Researcher: The target is a histone deacetylase interacting domain-containing protein from Basidiomycota, possibly just one domain of it. Its sequence is: MATLNVKDALSYLDQVKVQFAEHPDVYNRFLDIMKDFKSQTIDTPGVIERVSTLFRGHPSLIQGFNTFLPPGYRIERPAALASPAQSTG

The starting design is a 93-residue minibinder: GEEEEEEEEFRRKLARAYLLITFHMFFFLAEVEERAEEEDGEEAEELAEEFIEELREIVREIRDGEIARIIRRIVENVIRQLRAFIRERRAQQ

The two are predicted to dock like this:
């Protein structure tokens, strides 16, 4: 079972700051996802989708985020069998 | 049928609690880094204690005893790491 590591989390946040240094609103939008989750406006699949969209073009950030998810909720798992978003509505 | 729905609900509740702790940790670390750049070391300790209380409240609100036991163990480990992290930053100032 994955454990939560404070130094890894700090390193990840620094990576986000560096990759979006010219777009600081992206960091604030990341925080907004957290707030929406705390208020139950979105659920865990919703968080995964929003983070994937926010960090599109930054696969290292998406993979890094996965290390902080429970094993059954990692991004690479839900895309293969249940691609519910593949249909453009 | 009903057994699969109960197991999925258990896993969903567990994942939600896990993700809440993760997001609180990210939010805390982001705040501490901003405050450290402003040389507010004592304020970082106060933020850490507020964050620790938030984590304990998350555990207290969990109604499922098995989930609460699992999450409490994770929270206690995170708290220990946070205290070490704050001590290390103060020693390096």
């Amino acid at each position: 079972m994955a454990t939560l590591n404070v130094k890894d989390a700090l390193s990840y946040l620094d990576q986000v700051k560096v990759q979006f240094a010219e777009h600081p609103d992206v960091y604030n939008r990341f925080l907004d996802i957290m707030k929406d989750f705390k208020s139950q406006t979105i659920d865990t699949p919703g968080v995964i989708e929003r983070v994937s969209t926010l960090f599109r073009g930054h696969p290292s950030l998406i993979q890094g985020f996965n290390t902080f998810l429970p094993p059954g909720y990692r991004i690479e798992r839900p895309a293969a069998l249940a691609s519910p978003a593949q249909s453009t509505g | 049928g009903e057994e699969e729905e109960e197991e999925e609900e258990f896993r969903r509740k567990l994942a939600r609690a896990y993700l809440l702790i993760t997001f609180h940790m990210f939010f805390f670390l982001a705040e501490v880094e901003e405050r450290a750049e402003e040389e507010d070391g004592e304020e970082a300790e106060e933020l850490a204690e507020e964050f620790i209380e938030e984590l304990r409240e998350i555990v207290r609100e969990i109604r499922d005893g098995e989930i609460a036991r699992i999450i409490r163990r994770i929270v206690e480990n995170v708290i220990r790491q946070l205290r070490a992290f704050i001590r290390e930053r103060r020693a390096q100032q």

What is the site like?

Modeller: It is largely hydrophobic. The target's helices supply V6, A9, L10, Y12, L13, F30, M34, F37, F65 and F68, its loops add L4, P70 and Y73, and its K7 and K38 bring positive charge. The binder lays helix 1 across this surface, with helix 3 alongside. All the structures and outcomes we discuss are computed, and none is measured.

Researcher: What does F26W do in the binder's helix 1?

Modeller: Computed binding stays about level, so the starting design remains the running best. Binder F26 sits in a pocket of target A9, Y12, L13, F30, M34, F65 and F68. Tryptophan keeps those partners and hydrogen-bonds to the backbone of A9. The pocket seems to accept a larger ring without rewarding it.

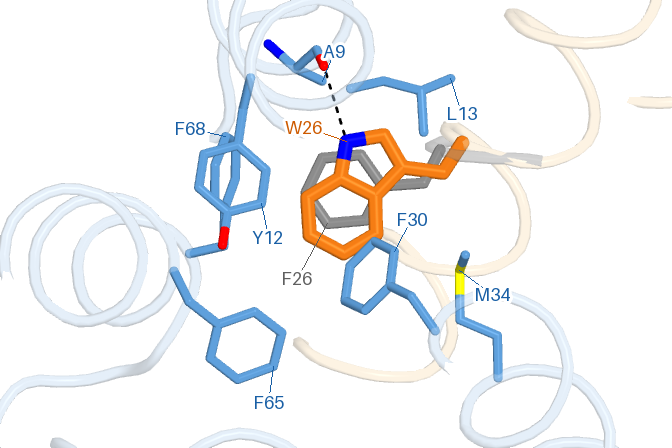
F26W among target A9, Y12, L13, F30, M34, F65 and F68, with the old side chain gray, the new one orange and target residues blue. Dashes in these pictures mark polar contacts in a single prediction; a bond that most other predictions lack is treated as absent in the text.

Researcher: And F26N, at the same position?

Modeller: Computed binding goes down sharply, and F26 stays. Asparagine reaches only target M34. A short, polar amide probably leaves the pocket underfilled and finds little to hydrogen-bond with.

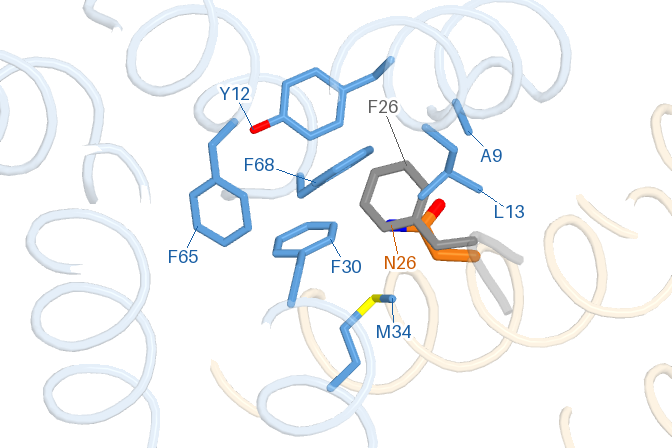
F26N with target A9, Y12, L13, F30, M34, F65 and F68.

Researcher: What about E54D, in helix 2?

Modeller: Computed binding goes up, making this candidate the running best. Both side chains are acidic, and neither has a steady target contact. Elsewhere, binder L14 picks up target P70 and binder L19 picks up target F65, while binder R16 loses target Q40. Any effect is presumably indirect, and the contacts do not establish its cause.

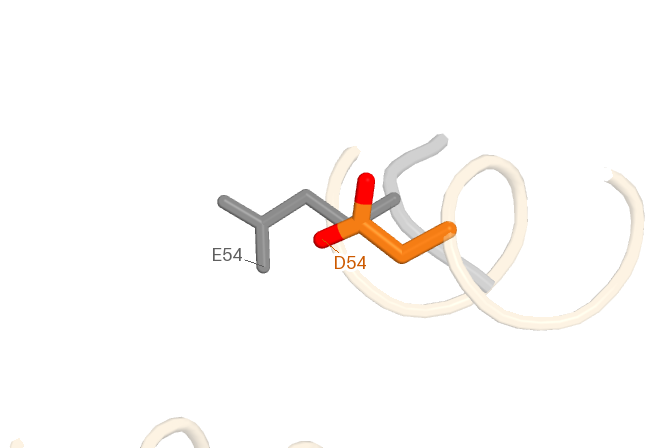
E54D, with no target residue near enough to be drawn.

Researcher: With D54 in place, how does F26D fare in helix 1?

Modeller: It sends computed binding far down and is dropped. Phenylalanine fills the target's pocket, whereas with aspartate the binder has no reliably predicted placement. Burying a charge is likely costly, and the position 26 variants together suggest a need for a large hydrophobic ring.

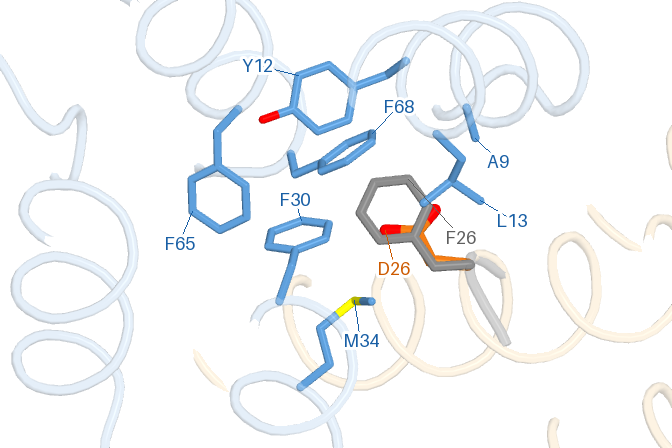
F26D with target A9, Y12, L13, F30, M34, F65 and F68.

Researcher: What happens with A30F, one turn along that helix?

Modeller: Computed binding hardly moves, and the running best stands. Alanine only grazes target L13 and Y27, while phenylalanine rests against both, plus L31 and M34. There is apparently room here, but the added contact brings no predicted benefit.

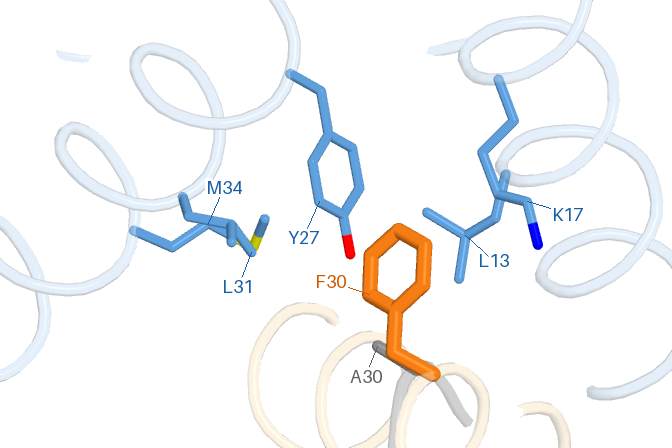
A30F near target L13, K17, Y27, L31 and M34.

Researcher: How about V78F, in helix 3?

Modeller: Computed binding goes down, so valine is kept. It touches target L4, and phenylalanine adds V6. Meanwhile binder L19 trades target F37 and V47 for P70 and Y73, and binder L14 loses P70. The bulkier ring may disturb how helix 1 sits.

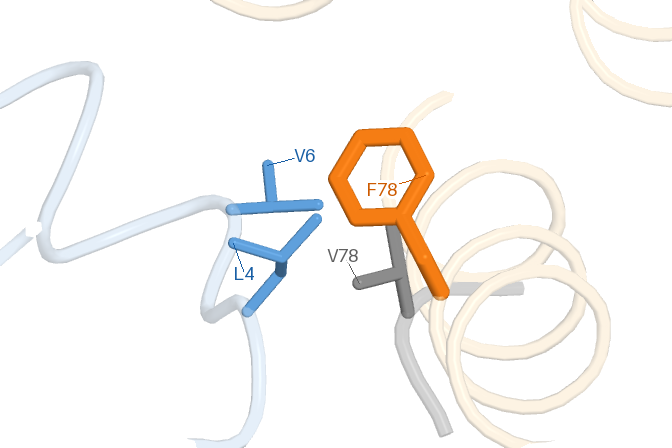
V78F beside target L4 and V6.

Researcher: What comes of R16F+L29I, both in helix 1?

Modeller: Together they take computed binding down, and neither is kept. Arginine only brushes target F37, Q40 and T44, whereas phenylalanine lies against F37 and Q40. Isoleucine keeps leucine's contacts with target V6, A9 and L10 and adds L13. Binder L14 and L19 lose target P70 and F65, respectively, but the decline cannot be assigned to either change alone.

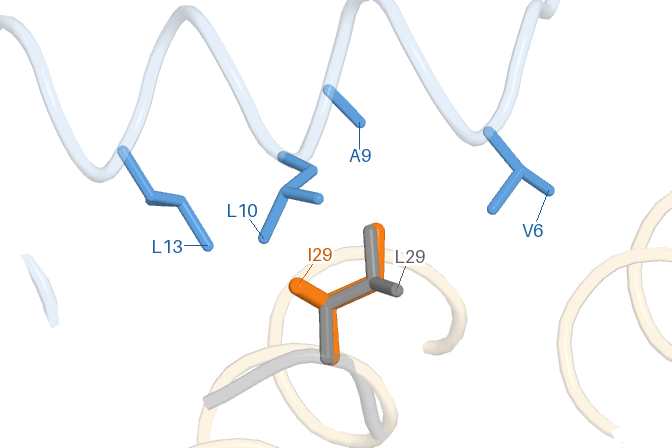
L29I with target V6, A9, L10 and L13.

Researcher: And I21V+I74F, in helices 1 and 3?

Modeller: Down goes computed binding, leaving the running best as it is. Both isoleucines touch target L4. The shorter valine loses that contact, the phenylalanine retains it, and binder L19 lets go of target V47 and F65. The reshaped surface may fit less well, though the two changes are not separated.

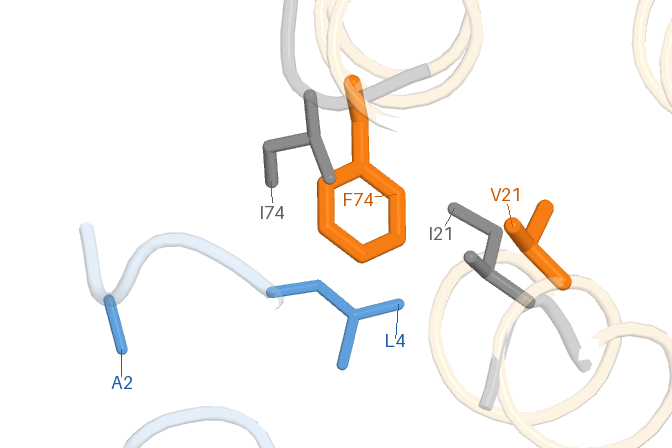
I21V+I74F near target A2 and L4.

Researcher: What does M25Y do in helix 1?

Modeller: Computed binding goes down steeply, so methionine stays. It lies against target V6 and A9. Tyrosine gives up A9, touches L4, N5 and V6, and hydrogen-bonds to the backbone of V6, while binder I21 loses target L4. A rigid ring probably suits this spot less well than a flexible chain, despite the hydrogen bond.

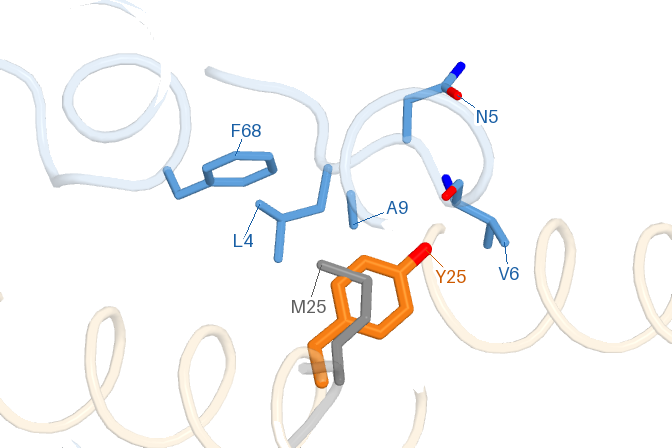
M25Y with target L4, N5, V6, A9 and F68.

Researcher: How does L14M fare, earlier in that helix?

Modeller: Computed binding is essentially unchanged, and leucine is retained. It leans on target P70, which methionine scarcely reaches. That peripheral contact seems to matter little.

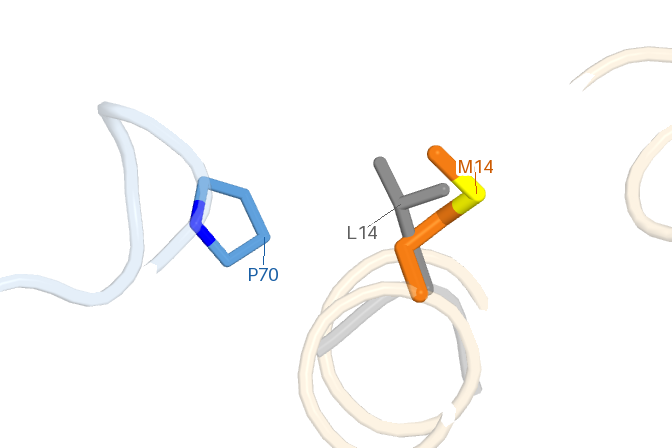
L14M beside target P70.

Researcher: What about A15P+A30K, also in helix 1?

Modeller: The pair leaves computed binding about where it is and is not adopted. Proline keeps alanine's contacts with target P70 and Y73 and adds T44, and the backbone of binder R11 gains a hydrogen bond to Y73. At position 30, a light touch on target L13 and Y27 gives way to lysine lying against L31. Proline often strains a helix, but no net cost shows here.

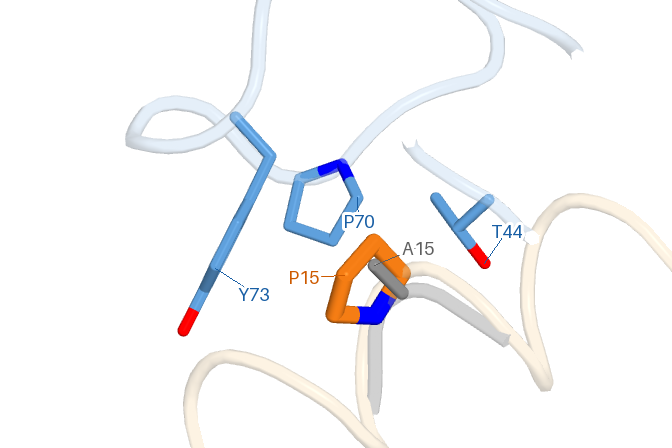
A15P with target T44, P70 and Y73.

Researcher: And F27L, in the same helix?

Modeller: Computed binding goes up, and L27 joins D54 in the running best. Phenylalanine touches target M34, K35 and K38. Leucine keeps them and adds L31, which binder A30 now reaches too, although some contacts elsewhere lapse. The smaller side chain may nestle better against this target helix while still meeting the lysines' nonpolar stems.

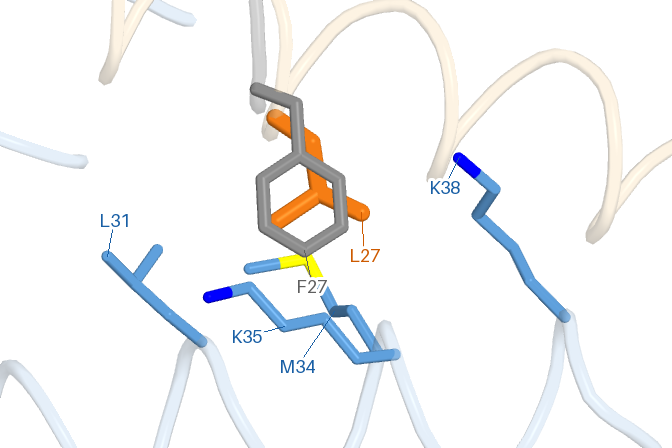
F27L with target L31, M34, K35 and K38.

Researcher: What is the result of Y18Q+F23A, both in helix 1?

Modeller: Computed binding goes up, and both changes are carried forward. Tyrosine touches target M1, L4, L69 and P70 and hydrogen-bonds to the backbone of A2, while glutamine only skims L4 and P70. Phenylalanine contacts target M34, F37, V47 and F65, and alanine keeps just M34.

Those losses do not explain a gain. However, binder R16, T22 and F26 pick up target F37, F68 and F30, respectively, so less bulk may let the helix settle better. Neither change can take the credit alone.

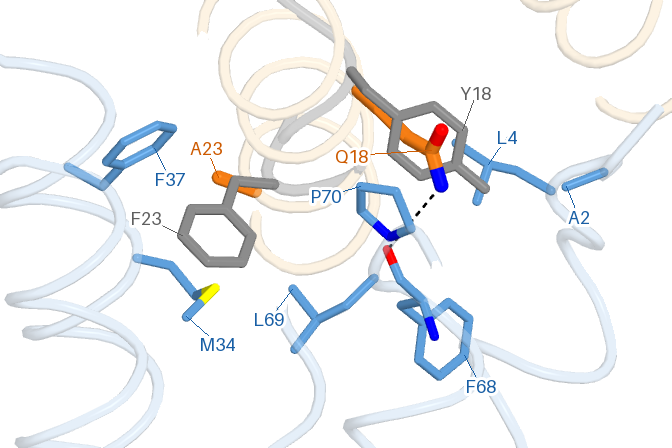
Y18Q+F23A with target A2, L4, M34, F37, F68, L69 and P70.

Researcher: On that design, what does L14F do in helix 1?

Modeller: There is no real shift in computed binding, so leucine stays. It has no steady target contact by now, and phenylalanine restores the one with target P70. Binder E33 also comes near the like-charged target D14. Again, touching P70 from here seems to count for little.

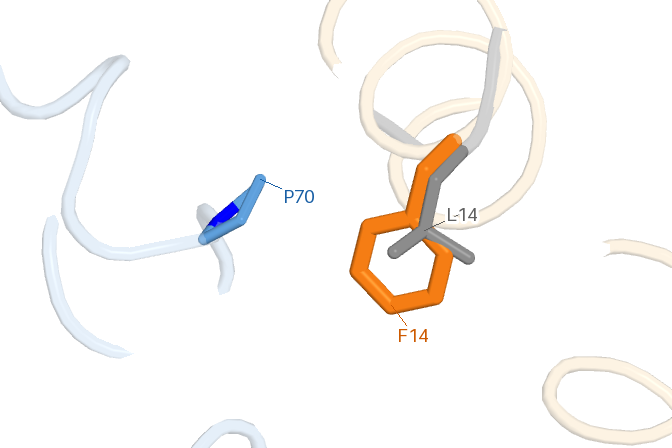
L14F beside target P70.

Researcher: How about E46R, in helix 2?

Modeller: Computed binding holds steady, and the change is set aside. Neither side chain keeps any contact with the target, though binder R16 loses target F37. Reversing this charge probably does little because it lies away from the interface.

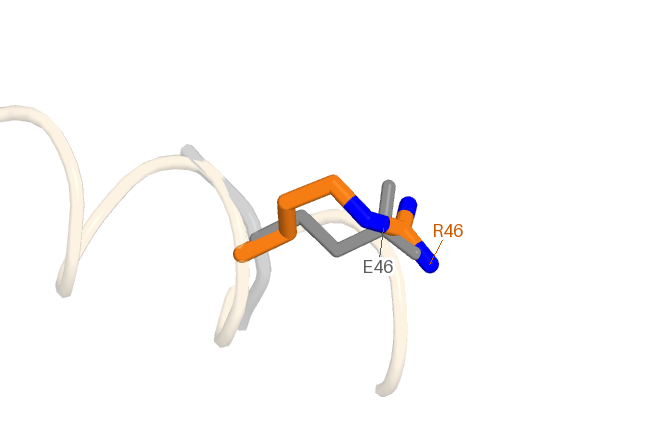
E46R, with no target residue within drawing range.

Researcher: What happens with E2R+H24N, in helix 1?

Modeller: Computed binding is much the same, as the running best is retained. Position 2 stays clear of the target with either residue. Histidine rests on target K38, and asparagine adds a hydrogen bond to it. Binder D54 gains a salt bridge with that lysine, while binder L27 loses touch with it. These polar links may do little more than replace interactions with water.

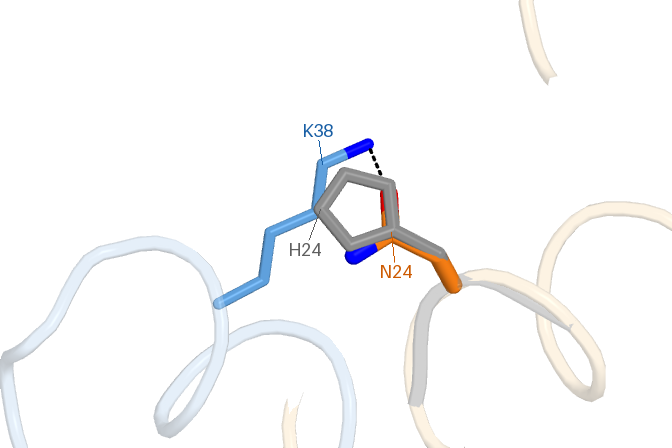
H24N beside target K38.

Researcher: And E33R, further along that helix?

Modeller: It makes no clear difference to computed binding, so glutamate remains. Both side chains lie against target L10, and arginine adds a salt bridge with target D14. The charges match, but a pair at the rim is probably too exposed to contribute much.

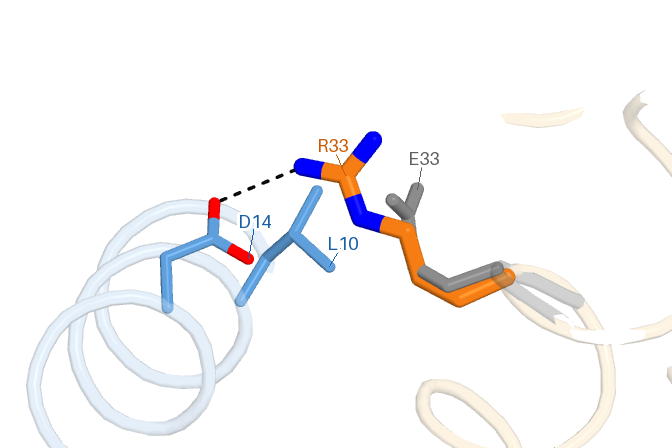
E33R with target L10 and D14.

Researcher: What does L19I do, in helix 1?

Modeller: Computed binding stays about even, and the change is not kept. Leucine touches target F37, T44 and V47, while isoleucine keeps F37 and turns toward L69 and P70. Either hydrophobic shape seems to find suitable partners.

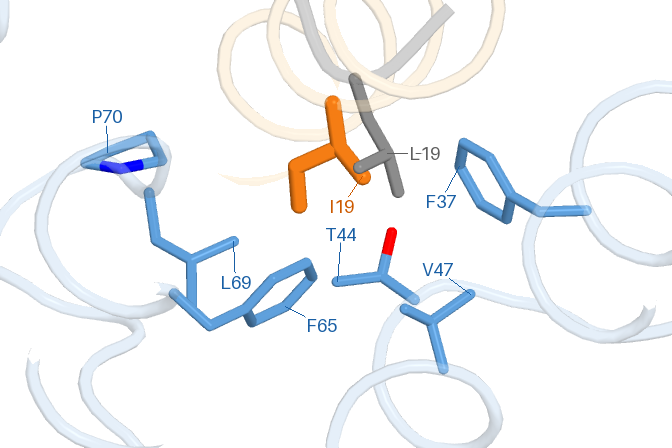
L19I with target F37, T44, V47, F65, L69 and P70.

Researcher: Which design is best overall?

Modeller: The one carrying Y18Q+F23A+F27L+E54D. Its computed binding is far above the starting design's, and its interface is predicted with confidence. Its sequence is: GEEEEEEEEFRRKLARAQLLITAHMFLFLAEVEERAEEEDGEEAEELAEEFIEDLREIVREIRDGEIARIIRRIVENVIRQLRAFIRERRAQQ

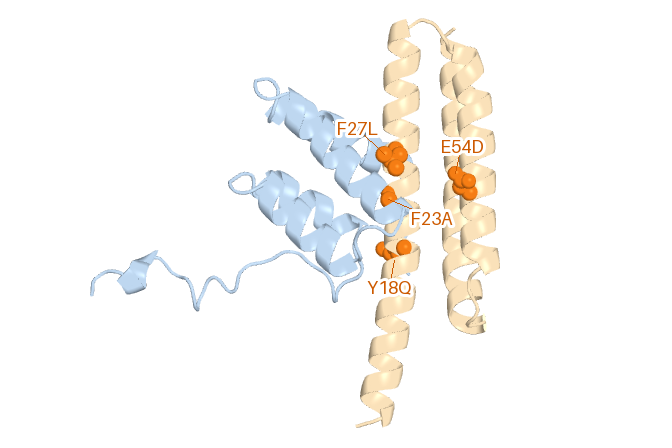
The whole final complex, with the target pale blue, the binder pale orange and side chains that differ from the start as orange spheres.

Researcher: So what does this target want from a binder?

Modeller: The predictions favor a hydrophobic helix face anchored by a large aromatic residue at binder position 26, in the pocket around target L13, F30, M34 and F68. Around it they favor flexible M25 against target V6 and A9, leucine over phenylalanine at 27, and leucine or isoleucine at 19 against target F37. Smaller residues at 18 and 23 are favored as a pair, and so is aspartate at 54, for unclear reasons.

Binder I21 and I74 cover target L4, and L29 and F85 cover target V6 and L10. Binder Q81 hydrogen-bonds to the target's backbone and E88 pairs with target K7, though neither is varied here.

The predictions argue against small polar or charged residues at binder position 26, tyrosine at 25 and phenylalanine at 78. Extra rim contacts and salt bridges bring no clear computed gain, so a well-fitted hydrophobic core appears to matter more than added bulk or charge.